# Minibinder variants against a DUF2442 domain-containing protein

Target, a bacterial DUF2442 domain-containing protein: MPKPIAVKPLADFRIWLRYDDGVEGEVDLSDLVGRGVFQAWDDSDVFAAVRLGSHGAVEWGSEIDLCPDALYLRLTGKAPEDLFPTLKSIPADA

Starting minibinder, the initial template: GEEELKEAIKKFFEKYGFKVEDVEVHRGFVQVFTSNSETAQIILAPKIIRLHSRKFGPGPLPSPEDPTAEEIVEVLEKYVKQQ

Predicted structure:
């Protein structure tokens, strides 16, 4: 599974991410704003303090974290099956 | 469908102390919103459920392919009971 290696806060509740497979880009998190624990993002200093946690989670302080696999799917537009590929047998007569 | 899945997930997390305000489902991604500083996200992939939550710890969980809402909750319950 690709793991995040860098994160930066951007304007308008966006973050920039880079993963160890070379994938990078911006993720728009505005759909979470004002909902549940994400109400804390109303303080722009809280949103700006995004960092990578020791487990590879993307964290804002001790209360908010997001799954790095979910962020990878948002960033790439891939479906969940692309993250967890089924092992396939090589065709016999190959 | 989706509303059945949202309700089942809400009831599961409420059983374990989450104060669930809402559940959203997008293309196999599940986001749980709470009022009590709990977070949870679930990725639903063929034969795998990936749970992300500080309370339960992360882990891919084997699941049936194309599981029903009930089957998803059963997988989550088994995981929690093994903790």
């Amino acid at each position: 599974m690709p793991k995040p290696i860098a994160v930066k806060p951007l304007a308008d509740f966006r973050i920039w991410l880079r993963y160890d497979d070379g994938v990078e880009g911006e993720v728009d998190l505005s759909d979470l704003v004002g909902r549940g624990v994400f109400q804390a993002w109303d303080d722009s200093d809280v949103f700006a303090a995004v960092r990578l946690g020791s487990h590879g989670a993307v964290e804002w302080g001790s209360e908010i974290d997001l799954c790095p696999d979910a962020l990878y799917l948002r960033l790439t537009g891939k479906a969940p099956e692309d993250l967890f590929p089924t092992l396939k047998s090589i065709p016999a007569d190959a | 469908g989706e509303e059945e899945l949202k309700e089942a997930i809400k009831k599961f997390f409420e059983k374990y102390g989450f104060k669930v305000e809402d559940v959203e489902v997008h293309r196999g991604f599940v986001q749980v919103f709470t009022s009590n500083s709990e977070t949870a996200q679930i990725i639903l992939a063929p034969k795998i459920i990936r749970l992300h939550s500080r309370k339960f710890g992360p882990g891919p969980l084997p699941s049936p392919e194309d599981p029903t809402a009930e089957e998803i909750v059963e997988v989550l319950e088994k995981y929690v009971k093994q903790q």

All structures and changes in binding described here come from computation, not from measurement.

## I43F

Binder Ile43, on strand 3, rests against target Asp69, Ala70, Leu73 and Pro80. With phenylalanine in its place, predicted affinity is lower, and the template is kept. The mutant cannot be placed reliably on the target, so its contacts are unknown; the ring may be too bulky for this site.

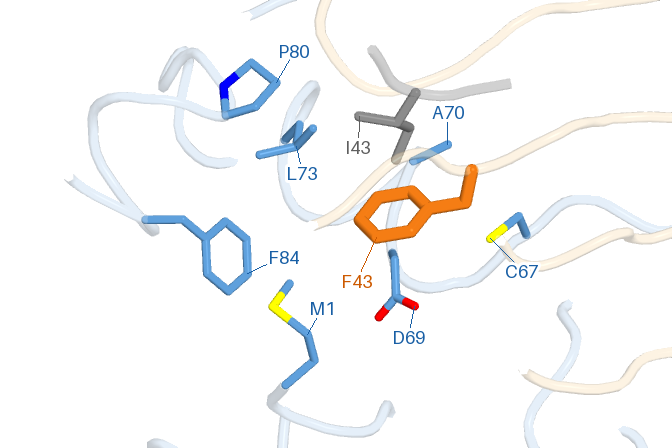
I43F near target Asp69, Ala70, Leu73 and Pro80, with the old side chain gray, the new one orange and target residues blue. Here and below, any dashes link polar atoms that lie close in one sampled model; the text follows the consensus of the predictions, so the two can differ.

## R54N

Asparagine replaces Arg54, a binder loop residue that hydrogen-bonds to the backbone of target Ser62 and Glu63 and lies against the latter. The mutant is expected to be a weaker binder and is set aside. Its binding geometry is uncertain, but asparagine plausibly lacks the reach and positive charge that suit this acidic patch.

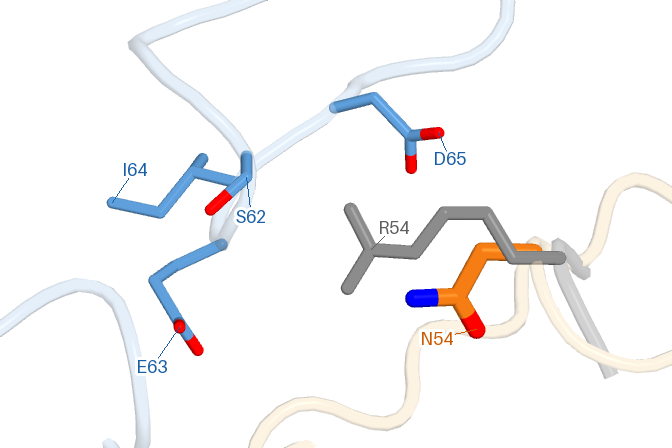
R54N beside target Ser62, Glu63 and Asp65.

## T39F

Binder Thr39, in a loop, touches target Val37 and hydrogen-bonds to Asp65. When it becomes phenylalanine, predicted affinity is much higher, and this mutant becomes the template. Phe39 meets target Phe38 and Leu66, suggesting that burying a ring on this hydrophobic patch outweighs the lost hydrogen bond. Elsewhere, binder Lys47 reaches target Leu87, while binder Gln41 leaves Leu66 and binder Arg54 loses its bond to the Glu63 backbone.

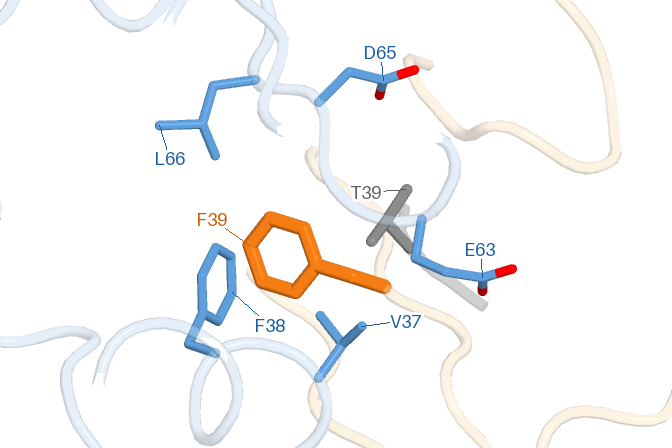
T39F with target Val37, Phe38, Asp65 and Leu66.

## H52R

On binder strand 4, His52 hydrogen-bonds to target Asp65 and lies against Leu66 and Cys67. The arginine mutant is expected to be a much weaker binder, so histidine stays. Arg52 forms a salt bridge with Asp65 and keeps Cys67 but loses Leu66. Although some contacts appear elsewhere, binder Ile43 also parts from target Leu73 and Pro80. The new charge pair apparently cannot repay the disturbed hydrophobic packing.

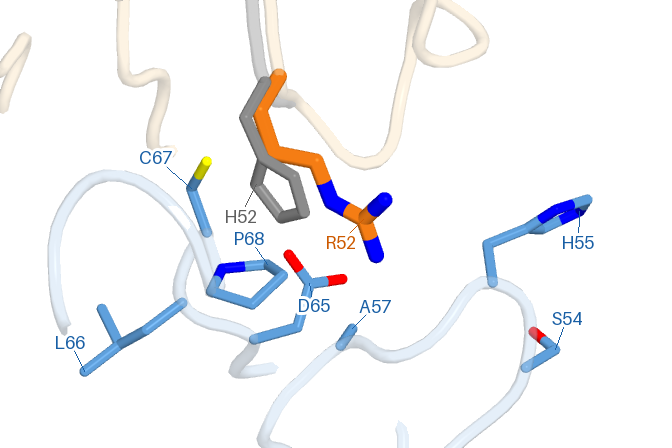
H52R next to target Asp65, Leu66 and Cys67.

## F39I

Isoleucine replaces binder Phe39, the loop residue covering target Phe38 and Leu66. Predicted affinity is lower, and the template is unchanged. Ile39 touches target Val37 and Ile64 instead, which suggests that hydrophobicity alone does not substitute for the ring's size and shape.

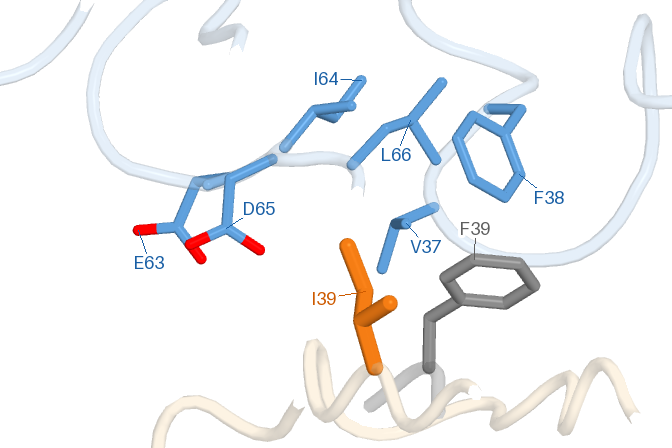
F39I among target Val37, Phe38, Ile64 and Leu66.

## G28F+P58H

Two binder loop residues change: Gly28, which grazes target Pro80, becomes phenylalanine, and Pro58, which has no persistent partner, becomes histidine. The pair lowers predicted affinity, and neither is retained. Phe28 lies on target Ala79 and Pro80, and His58 brushes Asp65, but the binder shifts and its Lys47 loses target Leu87. That movement may cost more than the added contacts provide, though the two mutations' effects cannot be separated.

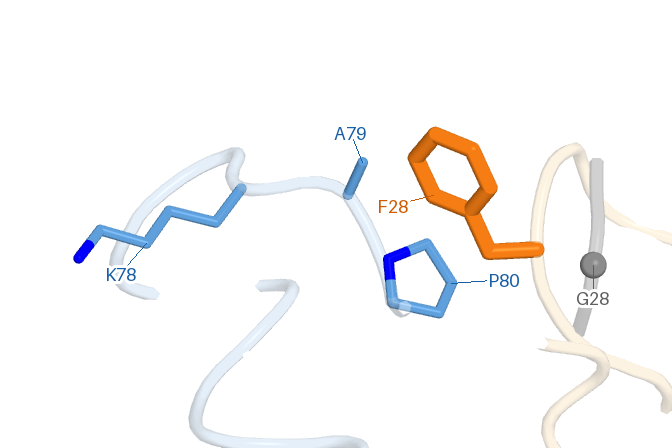
G28F near target Lys78, Ala79 and Pro80.

## R50L+P60Y

Binder Arg50, on strand 4, contacts target Asp69 and Phe84 and forms a salt bridge with the former. It becomes leucine, while binder Pro60, on strand 5 and without lasting target contact, becomes tyrosine. The double mutant is expected to be a stronger binder and is adopted as the template. Leu50 keeps both partners without the salt bridge, and Tyr60 hydrogen-bonds to Asp69 and leans on Phe84. Together they probably bury Phe84 better while still giving Asp69 a polar partner, but neither can be credited alone.

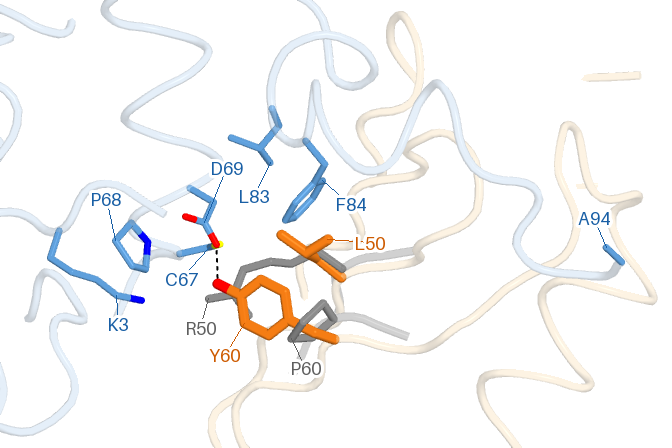
R50L+P60Y around target Asp69 and Phe84.

## F29D

Aspartate replaces Phe29, which extends from binder strand 2 onto target Ala70, Leu73 and Pro80. Predicted affinity falls, and the mutation is dropped. Asp29 retains only a faint contact with Ala70; a carboxylate is probably costly to desolvate beside this nonpolar surface.

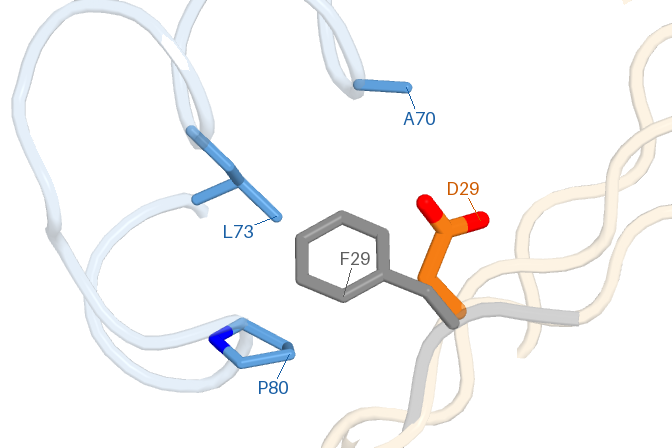
F29D facing target Ala70, Leu73 and Pro80.

## F39L

Binder loop residue Phe39, seated on target Phe38 and Leu66, is changed to leucine. This mutant is expected to be a much weaker binder, and phenylalanine remains. Leu39 contacts target Val37, Phe38 and Ile64, while binder Thr34 gains a backbone hydrogen bond to Val37 and binder Arg54 loses its packing with target Glu63. Like threonine and isoleucine, leucine misses Leu66, so spanning Phe38 and Leu66 may be what distinguishes the ring.

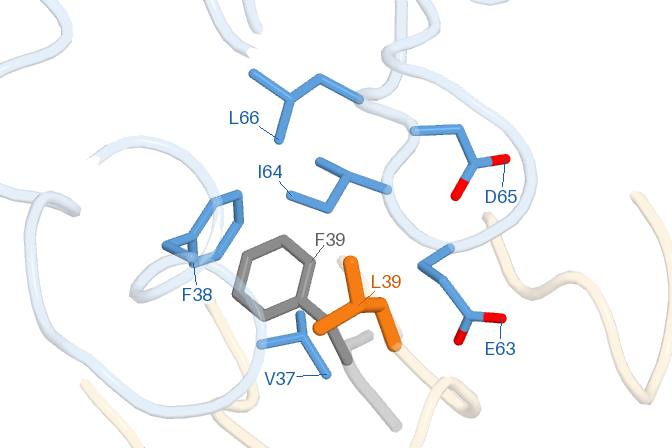
F39L with target Val37, Phe38, Ile64 and Leu66.

## K47L

In the template, binder loop residue Lys47 only skims target Leu87. With leucine here, predicted affinity is much lower, so lysine is kept. No dependable bound arrangement emerges for the mutant, and the marginal original contact does not explain so large a loss.

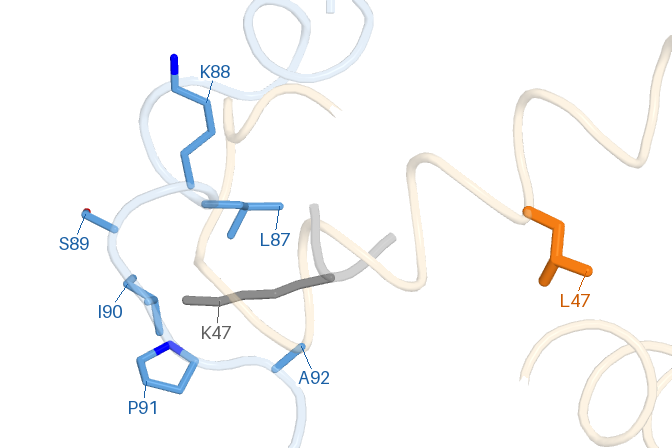
K47L overlaid on the template's pose, near target Leu87, Lys88 and Ser89.

## R54E

Binder Arg54 hydrogen-bonds from its loop to the target Ser62 backbone and lies along Glu63 and Asp65. Reversing its charge with glutamate is expected to give a weaker binder, and the template stands. Glu54 makes only glancing contact with all three residues, consistent with repulsion by the target's carboxylates and loss of a hydrogen-bond donor.

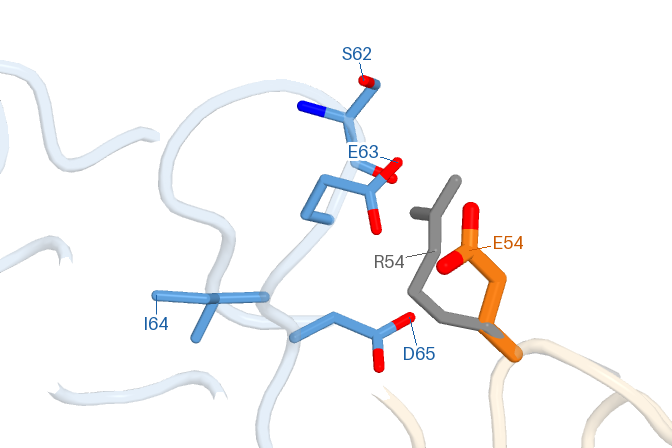
R54E alongside target Ser62, Glu63 and Asp65.

## E65Y

Tyrosine replaces binder Glu65, a loop residue with no sustained target contact. Predicted affinity is essentially unchanged, and the mutation is not carried forward. Tyr65 also stays off the target, which probably accounts for the indifference, although binder Phe29 loses its contact with target Ala70.

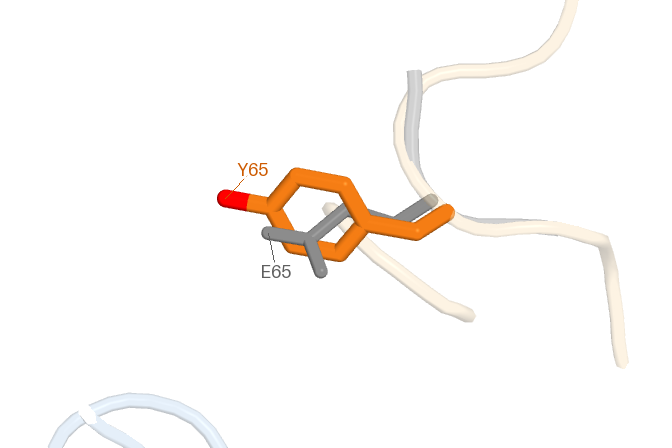
E65Y, with no target residue close enough to be drawn.

## F33L+R54D

Leucine replaces Phe33, which reaches from binder strand 2 to target Leu32, Arg35 and Phe38, and aspartate replaces binder Arg54, the loop partner of target Ser62, Glu63 and Asp65. Predicted affinity is far lower, and both mutations are discarded. The modelled complex is too uncertain to assign contacts. Reduced packing and charge repulsion may both contribute, but the effect of F33L alone is unknown.

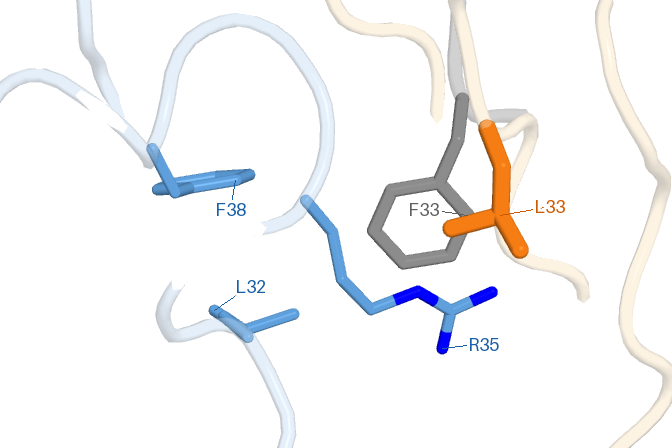
F33L overlaid on the template's pose, with target Leu32, Arg35 and Phe38.

## F29V

On binder strand 2, Phe29 contacts target Ala70, Leu73 and Pro80. The valine mutant is expected to be a stronger binder and takes over as the template. Val29 merely brushes Leu73, but binder Arg27 gains a hydrogen bond to the target Gly77 backbone. A small, strand-favoring side chain may let the neighboring loop settle without introducing the charge that aspartate brings.

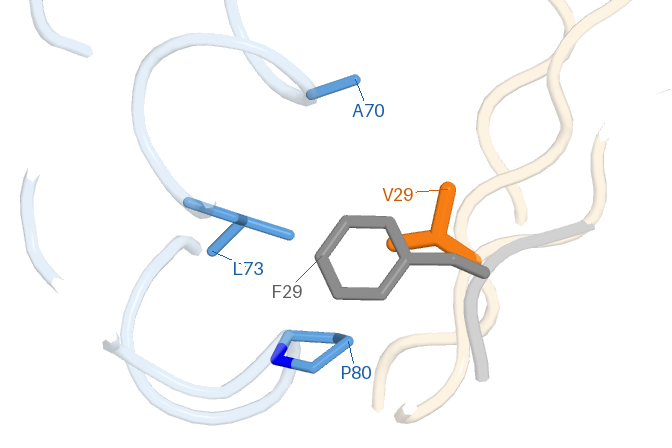
F29V opposite target Ala70, Leu73 and Pro80.

## I48A

Binder Ile48, on strand 4, sits against target Phe84 and Leu87. Trimming it to alanine leaves predicted affinity about the same, and the template keeps isoleucine. Ala48 has no stable target contact, and binder Ile43, Ala45 and Tyr60 lose target Leu83, Pro80 and Phe84, respectively. The contacts do not explain why these losses are tolerated.

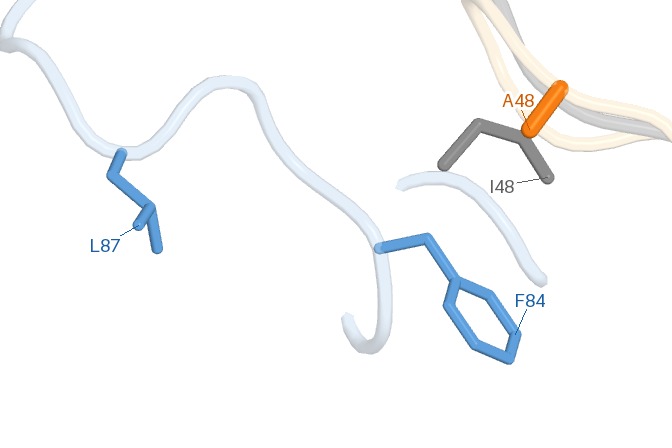
I48A near target Phe84 and Leu87.

## H52Y

Tyrosine replaces His52 of binder strand 4, which hydrogen-bonds to target Asp65 and touches Leu66 and Cys67. The mutant is expected to bind about as well as the template, which is retained. Tyr52 lies against all three residues without the hydrogen bond. Taken with the arginine mutant, this suggests that a ring covering Leu66 and Cys67 matters more than a polar link to Asp65.

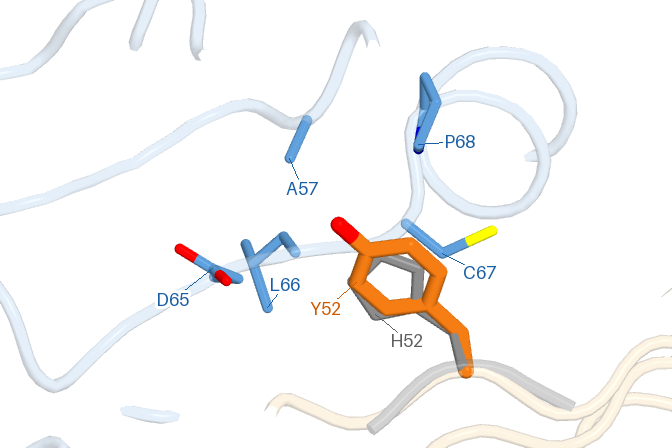
H52Y beside target Asp65, Leu66 and Cys67.

## F29V+T39F+R50L+P60Y

The best design of the series carries these four mutations and is expected to be a much stronger binder than the starting sequence. Its interface is modelled with confidence.

Final sequence: GEEELKEAIKKFFEKYGFKVEDVEVHRGVVQVFTSNSEFAQIILAPKIILLHSRKFGPGYLPSPEDPTAEEIVEVLEKYVKQQ

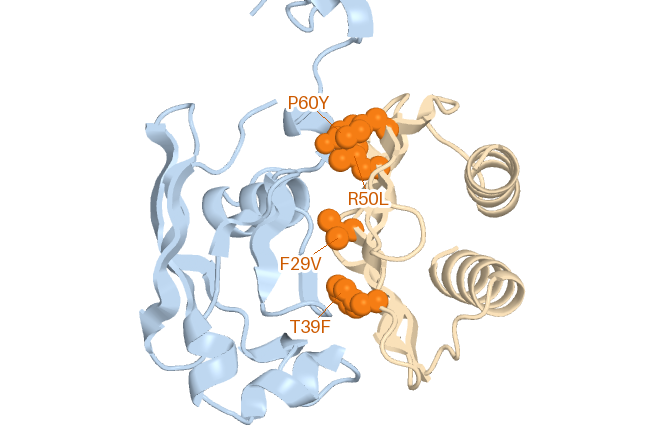
The whole final complex, with the target pale blue, the binder pale orange and side chains that differ from the start as orange spheres.

## What the predictions favor

The predictions favor rings at binder positions 39 and 52: phenylalanine at 39 to span target Phe38 and Leu66, and histidine or tyrosine at 52 over Leu66 and Cys67. Binder Arg54 suits the acidic stretch around target Glu63 and Asp65. Near target Leu73 and Pro80, aliphatic Val29 and Ile43 are preferred to phenylalanine, and the binder pair Leu50 and Tyr60 suits target Asp69 and Phe84.

Binder Lys47 is favored over leucine for unclear reasons. Binder Phe33, and the salt bridges from binder Asp22 and Glu24 to target Arg35, persist but are not tested individually. Binder positions 48 and 65 tolerate the substitutions tried.

The predictions argue against smaller side chains at binder position 39, arginine at 52, asparagine or acidic residues at 54, aspartate at 29, and the G28F+P58H combination.